# Minibinder interface with a putative type VI secretion protein

The starting design is a 64-residue helical minibinder, modelled against a putative type VI secretion protein from Escherichia coli.

Target: MNIVECYMPVFKLISSVRVFPEEYSDYDSTRKNIINTVEEAVRNSEKMSLSDSELDAAFYAVIVMLDEAILCSELPCRKEWRDNLLQIKYFGHSTGGVEFFYKLDKVIESGSQAGWVFLLCLLLGFQR

Starting binder: MSEVIKALLEFIPEGDVKGIERAIKYLERMVDKSDDEEEREELRLAIPVLRNYLKEKKKEEKKQ

The predicted pose of the binder on its target:
Amino acid sequence: MNIVECYMPVFKLISSVRVFPEEYSDYDSTRKNIINTVEEAVRNSEKMSLSDSELDAAFYAVIVMLDEAILCSELPCRKEWRDNLLQIKYFGHSTGGVEFFYKLDKVIESGSQAGWVFLLCLLLGFQR
Amino acid sequence: MSEVIKALLEFIPEGDVKGIERAIKYLERMVDKSDDEEEREELRLAIPVLRNYLKEKKKEEKKQ
Repeated sequence: MNIVECYMPVFKLISSVRVFPEEYSDYDSTRKNIINTVEEAVRNSEKMSLSDSELDAAFYAVIVMLDEAILCSELPCRKEWRDNLLQIKYFGHSTGGVEFFYKLDKVIESGSQAGWVFLLCLLLGFQR
Repeated sequence: MSEVIKALLEFIPEGDVKGIERAIKYLERMVDKSDDEEEREELRLAIPVLRNYLKEKKKEEKKQ
């Protein structure tokens, strides 16, 4: 099993937001759905024999990608999301693209499974 | 087929030129680091598929 499998529901949500933004018009229900999906993925990933560093790197990548995907989408609730970034909720600050690529290089150097999570973020258009 | 490759193939149609180029670059580095020979072989077979998608996406962008 690869940690990317734990996060597949999150990546499917990102895709759905891009294709069907009208299905996510209500901010409160959308946010609850996304947070529940992410936190379930985290719980599943914690069952794997991975270091805390690897688990944290994958979580970081997904949170940063979710914020970017939502803000770049046609979601009606983008403004509410901008005022309530997941990055701020989980990390206390927003992060830049330099940190994303720094962490990506580290996970590749170590041969970590977390690299595959970063790879899907890049494929889906992470731009920062 | 590995779950990583299934994931790549599922989302590649959503990638743009920049995303696919980045994915290929890092995929090649990640293949070189993999200890699993079966995984490496499957990923090497996926790279031409990704390159073909990139070629088609570049054609679409030039027509704009």

Binder helices 1 and 2 lie across a largely hydrophobic surface that includes target Met8, Trp116, Leu119 and Leu123, while helix 3 reaches target Trp116 through Leu43. At the edges, binder Glu14 and Arg29 form salt bridges with target Arg18 and Asp105. All structures are computed, and effects on binding are judged by a model's interface score, with nothing measured.

Each mutant is compared with the parent, the best design so far. Residues belong to the binder unless marked as the target's.

## The faces of helices 1 and 2

Methionine in place of Leu8, with leucine in place of Phe11, is expected to hurt. Position 8 moves from target Leu119 to Trp116. Leu11 stays against target Met8, Phe11 and Leu124 but trades Lys12 for Leu120, and the Glu14 salt bridge disappears. Either swap could be disturbing the fit of helix 1.

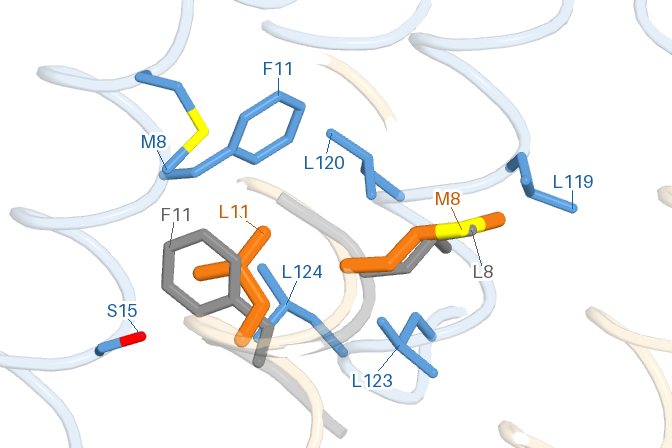
Leucine in place of Phe11 and methionine in place of Leu8 near target Met8, Phe11 and Leu119, with old side chains gray, new ones orange and target residues blue. Only one of the repeated predictions is pictured each time, with dashes for its possible hydrogen bonds; only those that persist from model to model count as bonds in the text.

A mutant with glutamate in place of Ala7, isoleucine in place of Gly19 and glutamine in place of Lys33 is inferior by the score. Glu7 pairs with target Lys12 but gives up alanine's packing on Met8 and Leu120. Ile19 reaches target Leu122 and Phe126, while Gln33 only grazes Ile108. The binder shifts, perhaps to accommodate larger side chains at 7 and 19.

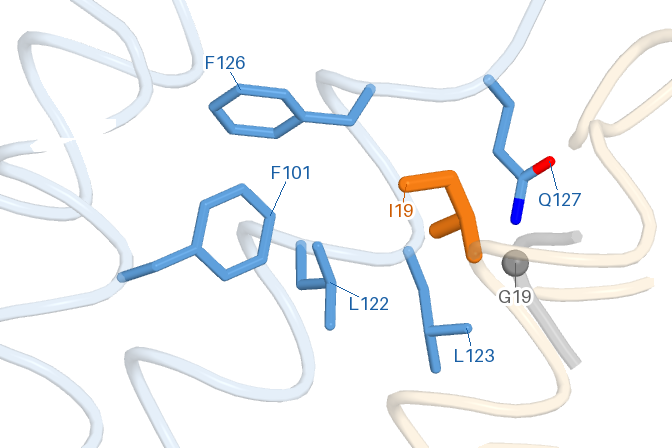
Isoleucine in place of Gly19, beside target Leu122, Leu123 and Phe126.

Phenylalanine in place of Ile12 and glutamate in place of Ala23 are together expected to hurt badly. Phe12 rests on target Leu123, while position 23 leaves that residue for Leu119. Burying a carboxylate among leucines is a plausible cause, though the larger ring may contribute.

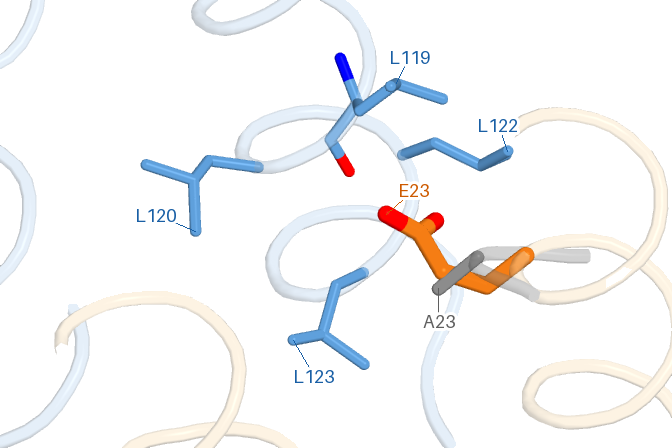
Glutamate in place of Ala23, among target Leu119, Leu122 and Leu123.

With aspartate in place of Glu3 and proline in place of Arg22, the mutant scores as inferior. Asp3 keeps a negative charge beside target Glu5. Pro22 still touches target Leu122 but loses arginine's contact with Phe101 and its hydrogen bond to the Phe126 backbone. Proline may also strain helix 2.

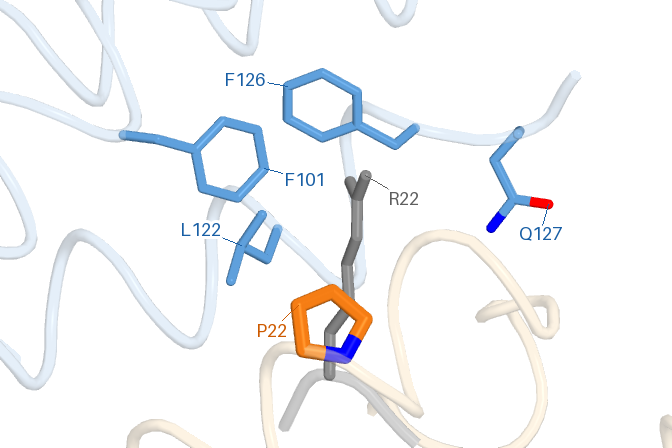
Proline in place of Arg22, near target Phe101, Leu122 and Phe126.

Tyrosine in place of both Glu10 and Glu14 is expected to help, and this mutant becomes the parent. Tyr10 lies against target Lys12, which glutamate hardly reached. Tyr14 gives up the salt bridge to target Arg18 but forms a backbone hydrogen bond with it and packs against Ser15 and Val19. Broader packing may outweigh an exposed charge pair.

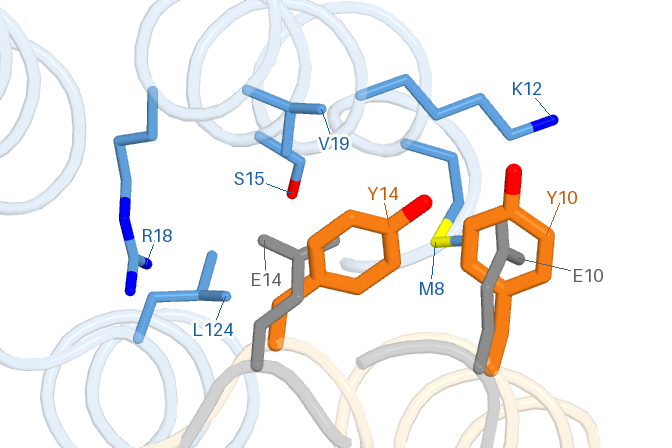
Tyrosine in place of Glu10 and Glu14, beside target Lys12, Ser15, Arg18 and Val19.

Methionine in place of Ile20, tyrosine in place of Arg22 and phenylalanine in place of Leu27 give a far inferior mutant by the score. Tyr22 gains contacts with target Phe101, Leu104 and Ile108 and a hydrogen bond to Asp105. However, Met20 loses target Leu123, Phe27 loses Leu119, and the binder shifts. The added bulk probably unseats helix 2.

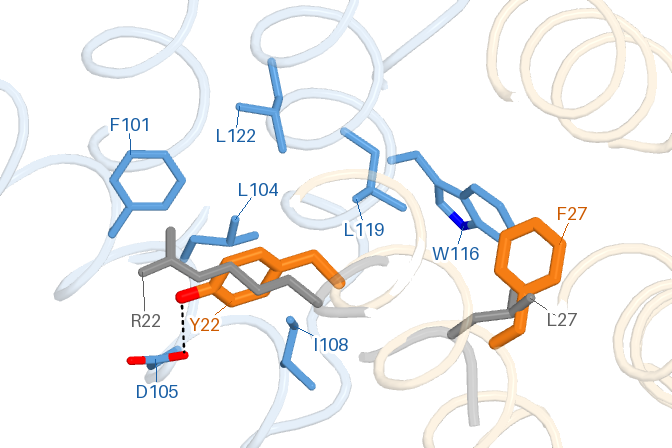
Tyrosine in place of Arg22 and phenylalanine in place of Leu27 near target Phe101, Trp116 and Leu119, with the old binder overlaid on the new pose.

## Around target Trp116 and the leucine patch

Proline in place of Val4, with valine in place of Leu8, is expected to make little difference. Pro4 keeps target Asn2 and Trp116 and adds target Val4, while Val8 touches both Trp116 and Leu119. Losses along helix 2, at Met30 and Lys33, may offset these gains. The parent stays.

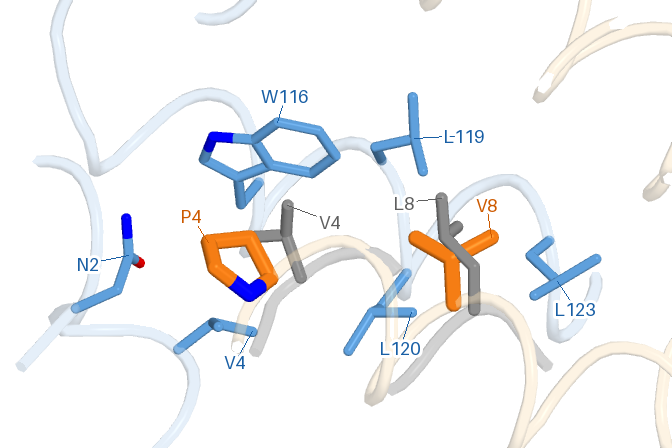
Proline in place of Val4 and valine in place of Leu8, near target Asn2, Trp116 and Leu119.

The mutant carrying valine in place of Ile5 and serine in place of Arg22 is superior by the score and takes over as parent. Position 5 has no consistent target contact either way. Ser22 loses the hydrogen bond to target Phe126 and merely brushes Leu122, while Ala7 gains target Leu120. The contacts offer little explanation, but arginine's hydrogen bond is evidently dispensable.

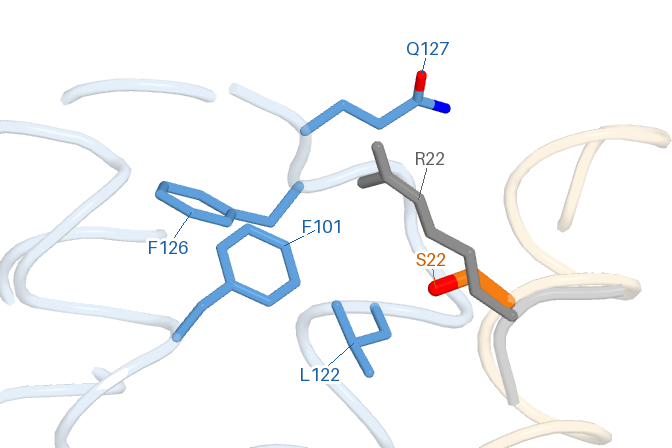
Serine in place of Arg22, near target Leu122 and Phe126.

A large loss is expected from histidine in place of Phe11, aspartate in place of Lys18 and arginine in place of Lys33. His11 drops target Lys12 and Leu120, Asp18 makes no lasting contact, and Arg33 lacks lysine's salt bridge to target Glu109. A smaller, polar ring in the hydrophobic site at 11 is a likely contributor.

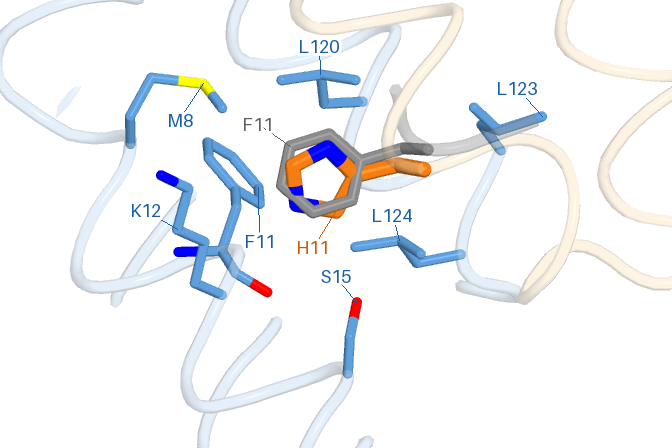
Histidine in place of Phe11, among target Met8, Phe11, Leu120 and Leu124.

Valine in place of Leu8, this time with arginine in place of Glu39, is inferior by the score. Arg39 hydrogen-bonds to the backbone of target Ser112 and touches Gln113. Val8 moves from target Leu119 to Trp116, and Ala7, Ile20 and Met30 each lose a target leucine. The new edge contacts apparently fail to repay that looser central packing.

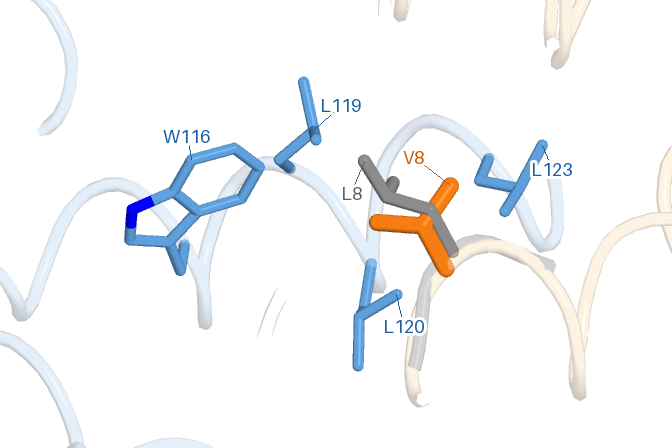
Valine in place of Leu8, near target Trp116 and Leu119.

Putting valine in place of both Leu8 and Ile12 leaves the score about level, and neither swap is kept. Val8 only skims the target leucines, whereas Val12 settles onto target Leu123, which isoleucine scarcely touched. The two changes may cancel.

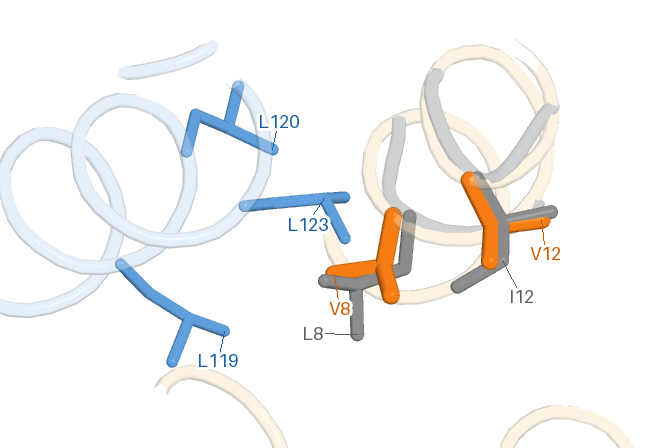
Valine in place of Leu8 and Ile12, facing target Leu119, Leu120 and Leu123.

## Helix 1 and its neighbours

Proline in place of Glu3, arginine in place of Tyr10 and glutamine in place of Glu21 are expected to help, and all three pass into the parent. Pro3 packs against target Asn2 and Glu5 without glutamate's like charge, and proline generally suits a helix's first turn. Arg10 only brushes the target and Gln21 has no steady contact, so relief of repulsion is the readiest interpretation, though untested alone.

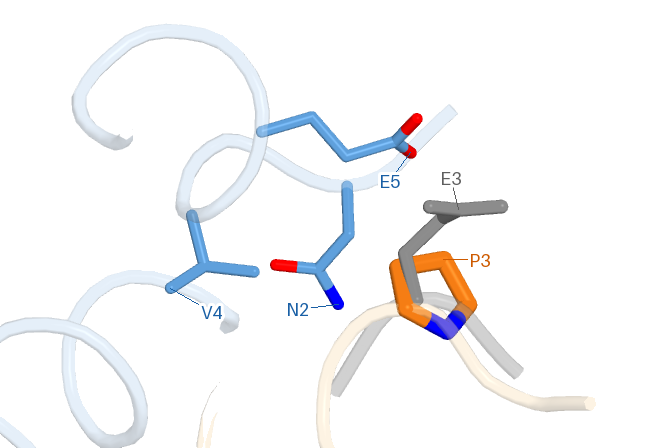
Proline in place of Glu3, beside target Asn2 and Glu5.

Tryptophan in place of Leu8, combined with valine in place of Ile20, is far inferior by the score. Trp8 hydrogen-bonds to the backbone of target Trp116 and spreads over Leu119, Leu120 and Leu123, and Val20 also meets Leu123. Yet Pro3 loses its packing and Ala7 leaves target Met8, suggesting that the large ring displaces helix 1.

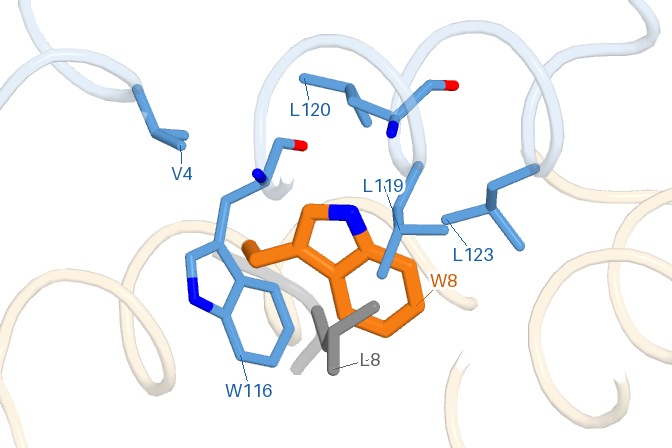
Tryptophan in place of Leu8 near target Trp116, Leu119 and Leu120, with the old binder overlaid on the new pose.

Valine in place of Leu8, proline in place of Glu37 and alanine in place of Lys62 are expected to hurt severely. Val8 again trades target Leu119 for Trp116, and Ile12 loses target Leu123. Positions 37 and 62 make no steady target contact before or after. Since Val8 is tolerated in other mutants, an effect on the binder's fold may be involved; the contacts do not explain so large a drop.

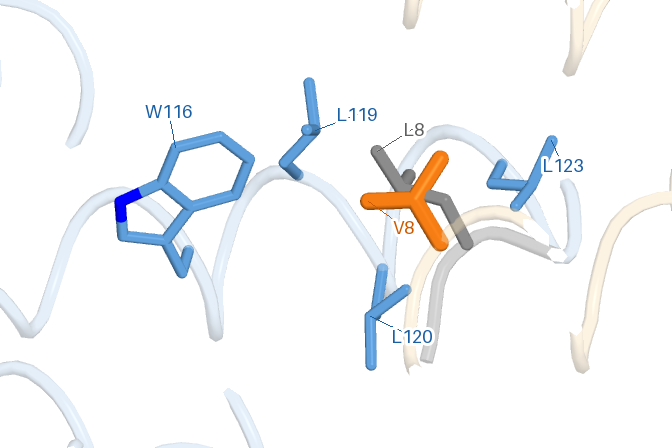
Valine in place of Leu8, beside target Trp116, Leu119 and Leu120.

By the score, valine in place of Ile12 with threonine in place of Ser22 is superior, making this the new parent. Val12 holds the contact with target Leu123, and Thr22 packs against target Leu122, which serine only grazed. Met30 and Lys33 regain target Leu119 and Ile108, respectively. Threonine's extra methyl group may fill a small gap, although the swaps cannot be separated.

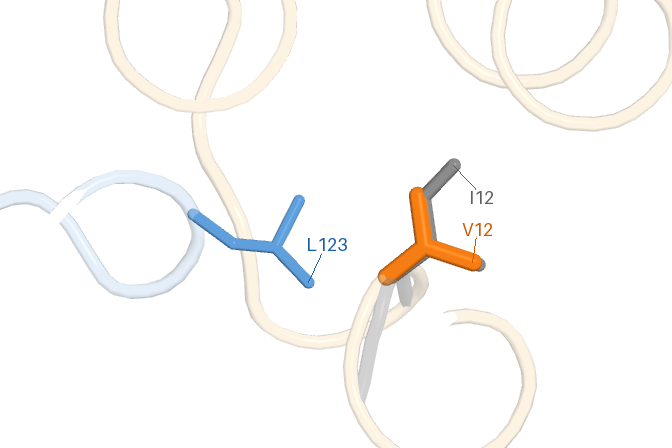
Valine in place of Ile12, against target Leu123.

Glutamine in place of Met1, isoleucine in place of Ala7 and tyrosine in place of Arg10 are expected to hurt. Position 1 stays out of steady contact, Ile7 adds target Val4 and Glu5 to alanine's partners, and Tyr10 returns to target Lys12. Pro3 loses target Asn2 and Phe11 loses target Ser15. Tyr10 belonged to an earlier improvement, so crowding at position 7 is the likelier explanation.

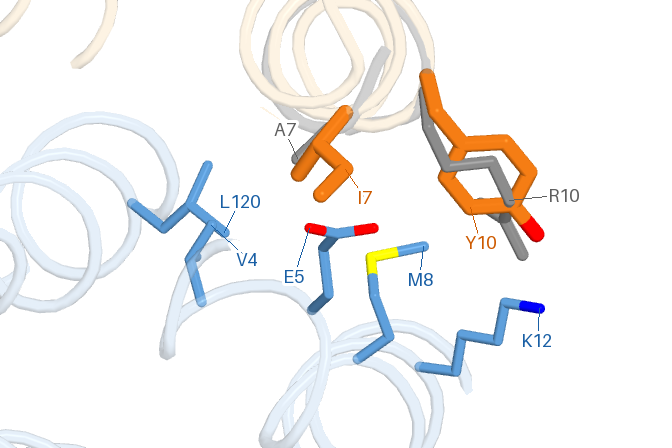
Isoleucine in place of Ala7 and tyrosine in place of Arg10, near target Val4, Glu5, Met8 and Lys12.

## The whole interface

The best design carries Pro3, Val5, Arg10, Val12, Tyr14, Gln21 and Thr22. It is far superior to the start by the score, and its interface is predicted with confidence.

Final binder: MSPVVKALLRFVPYGDVKGIQTAIKYLERMVDKSDDEEEREELRLAIPVLRNYLKEKKKEEKKQ

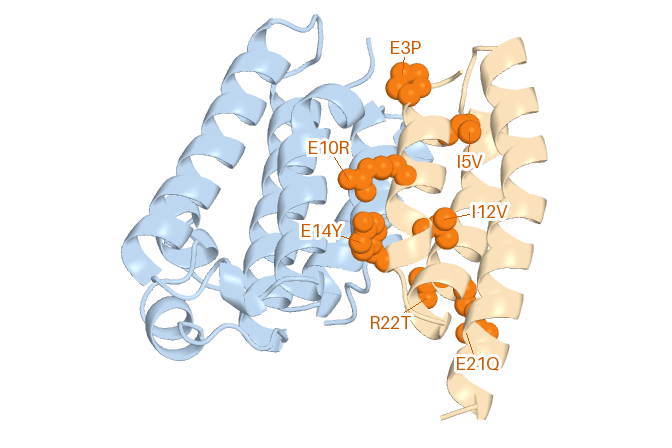
The final complex, with the target pale blue, the binder pale orange and side chains that differ from the start as orange spheres.

The predictions favor closely fitted hydrophobic side chains across the centre. On helix 1, Phe11 covers target Met8 and Phe11, Leu8 meets target Leu119, and a small Ala7 sits against target Leu120. Val12, Ile20 and Ala23 surround target Leu123, while Val4, Leu27, Met30 and Leu43 gather at target Trp116. Tyr26 spans target Phe101, Leu104, Ile108 and Leu122, and Arg29 pairs with target Asp105, though neither position was varied.

At the edges, the favored designs have an uncharged proline at 3 beside target Glu5, an aromatic ring at 14 against target Val19, and a small serine or threonine at 22. The predictions argue against charge at 7 or 23, a polar ring at 11, proline at 22, and added bulk at 7, 8, 22 or 27, with the caution that every swap came alongside others. Extra contacts at one position are a poor trade when they loosen the packing around it.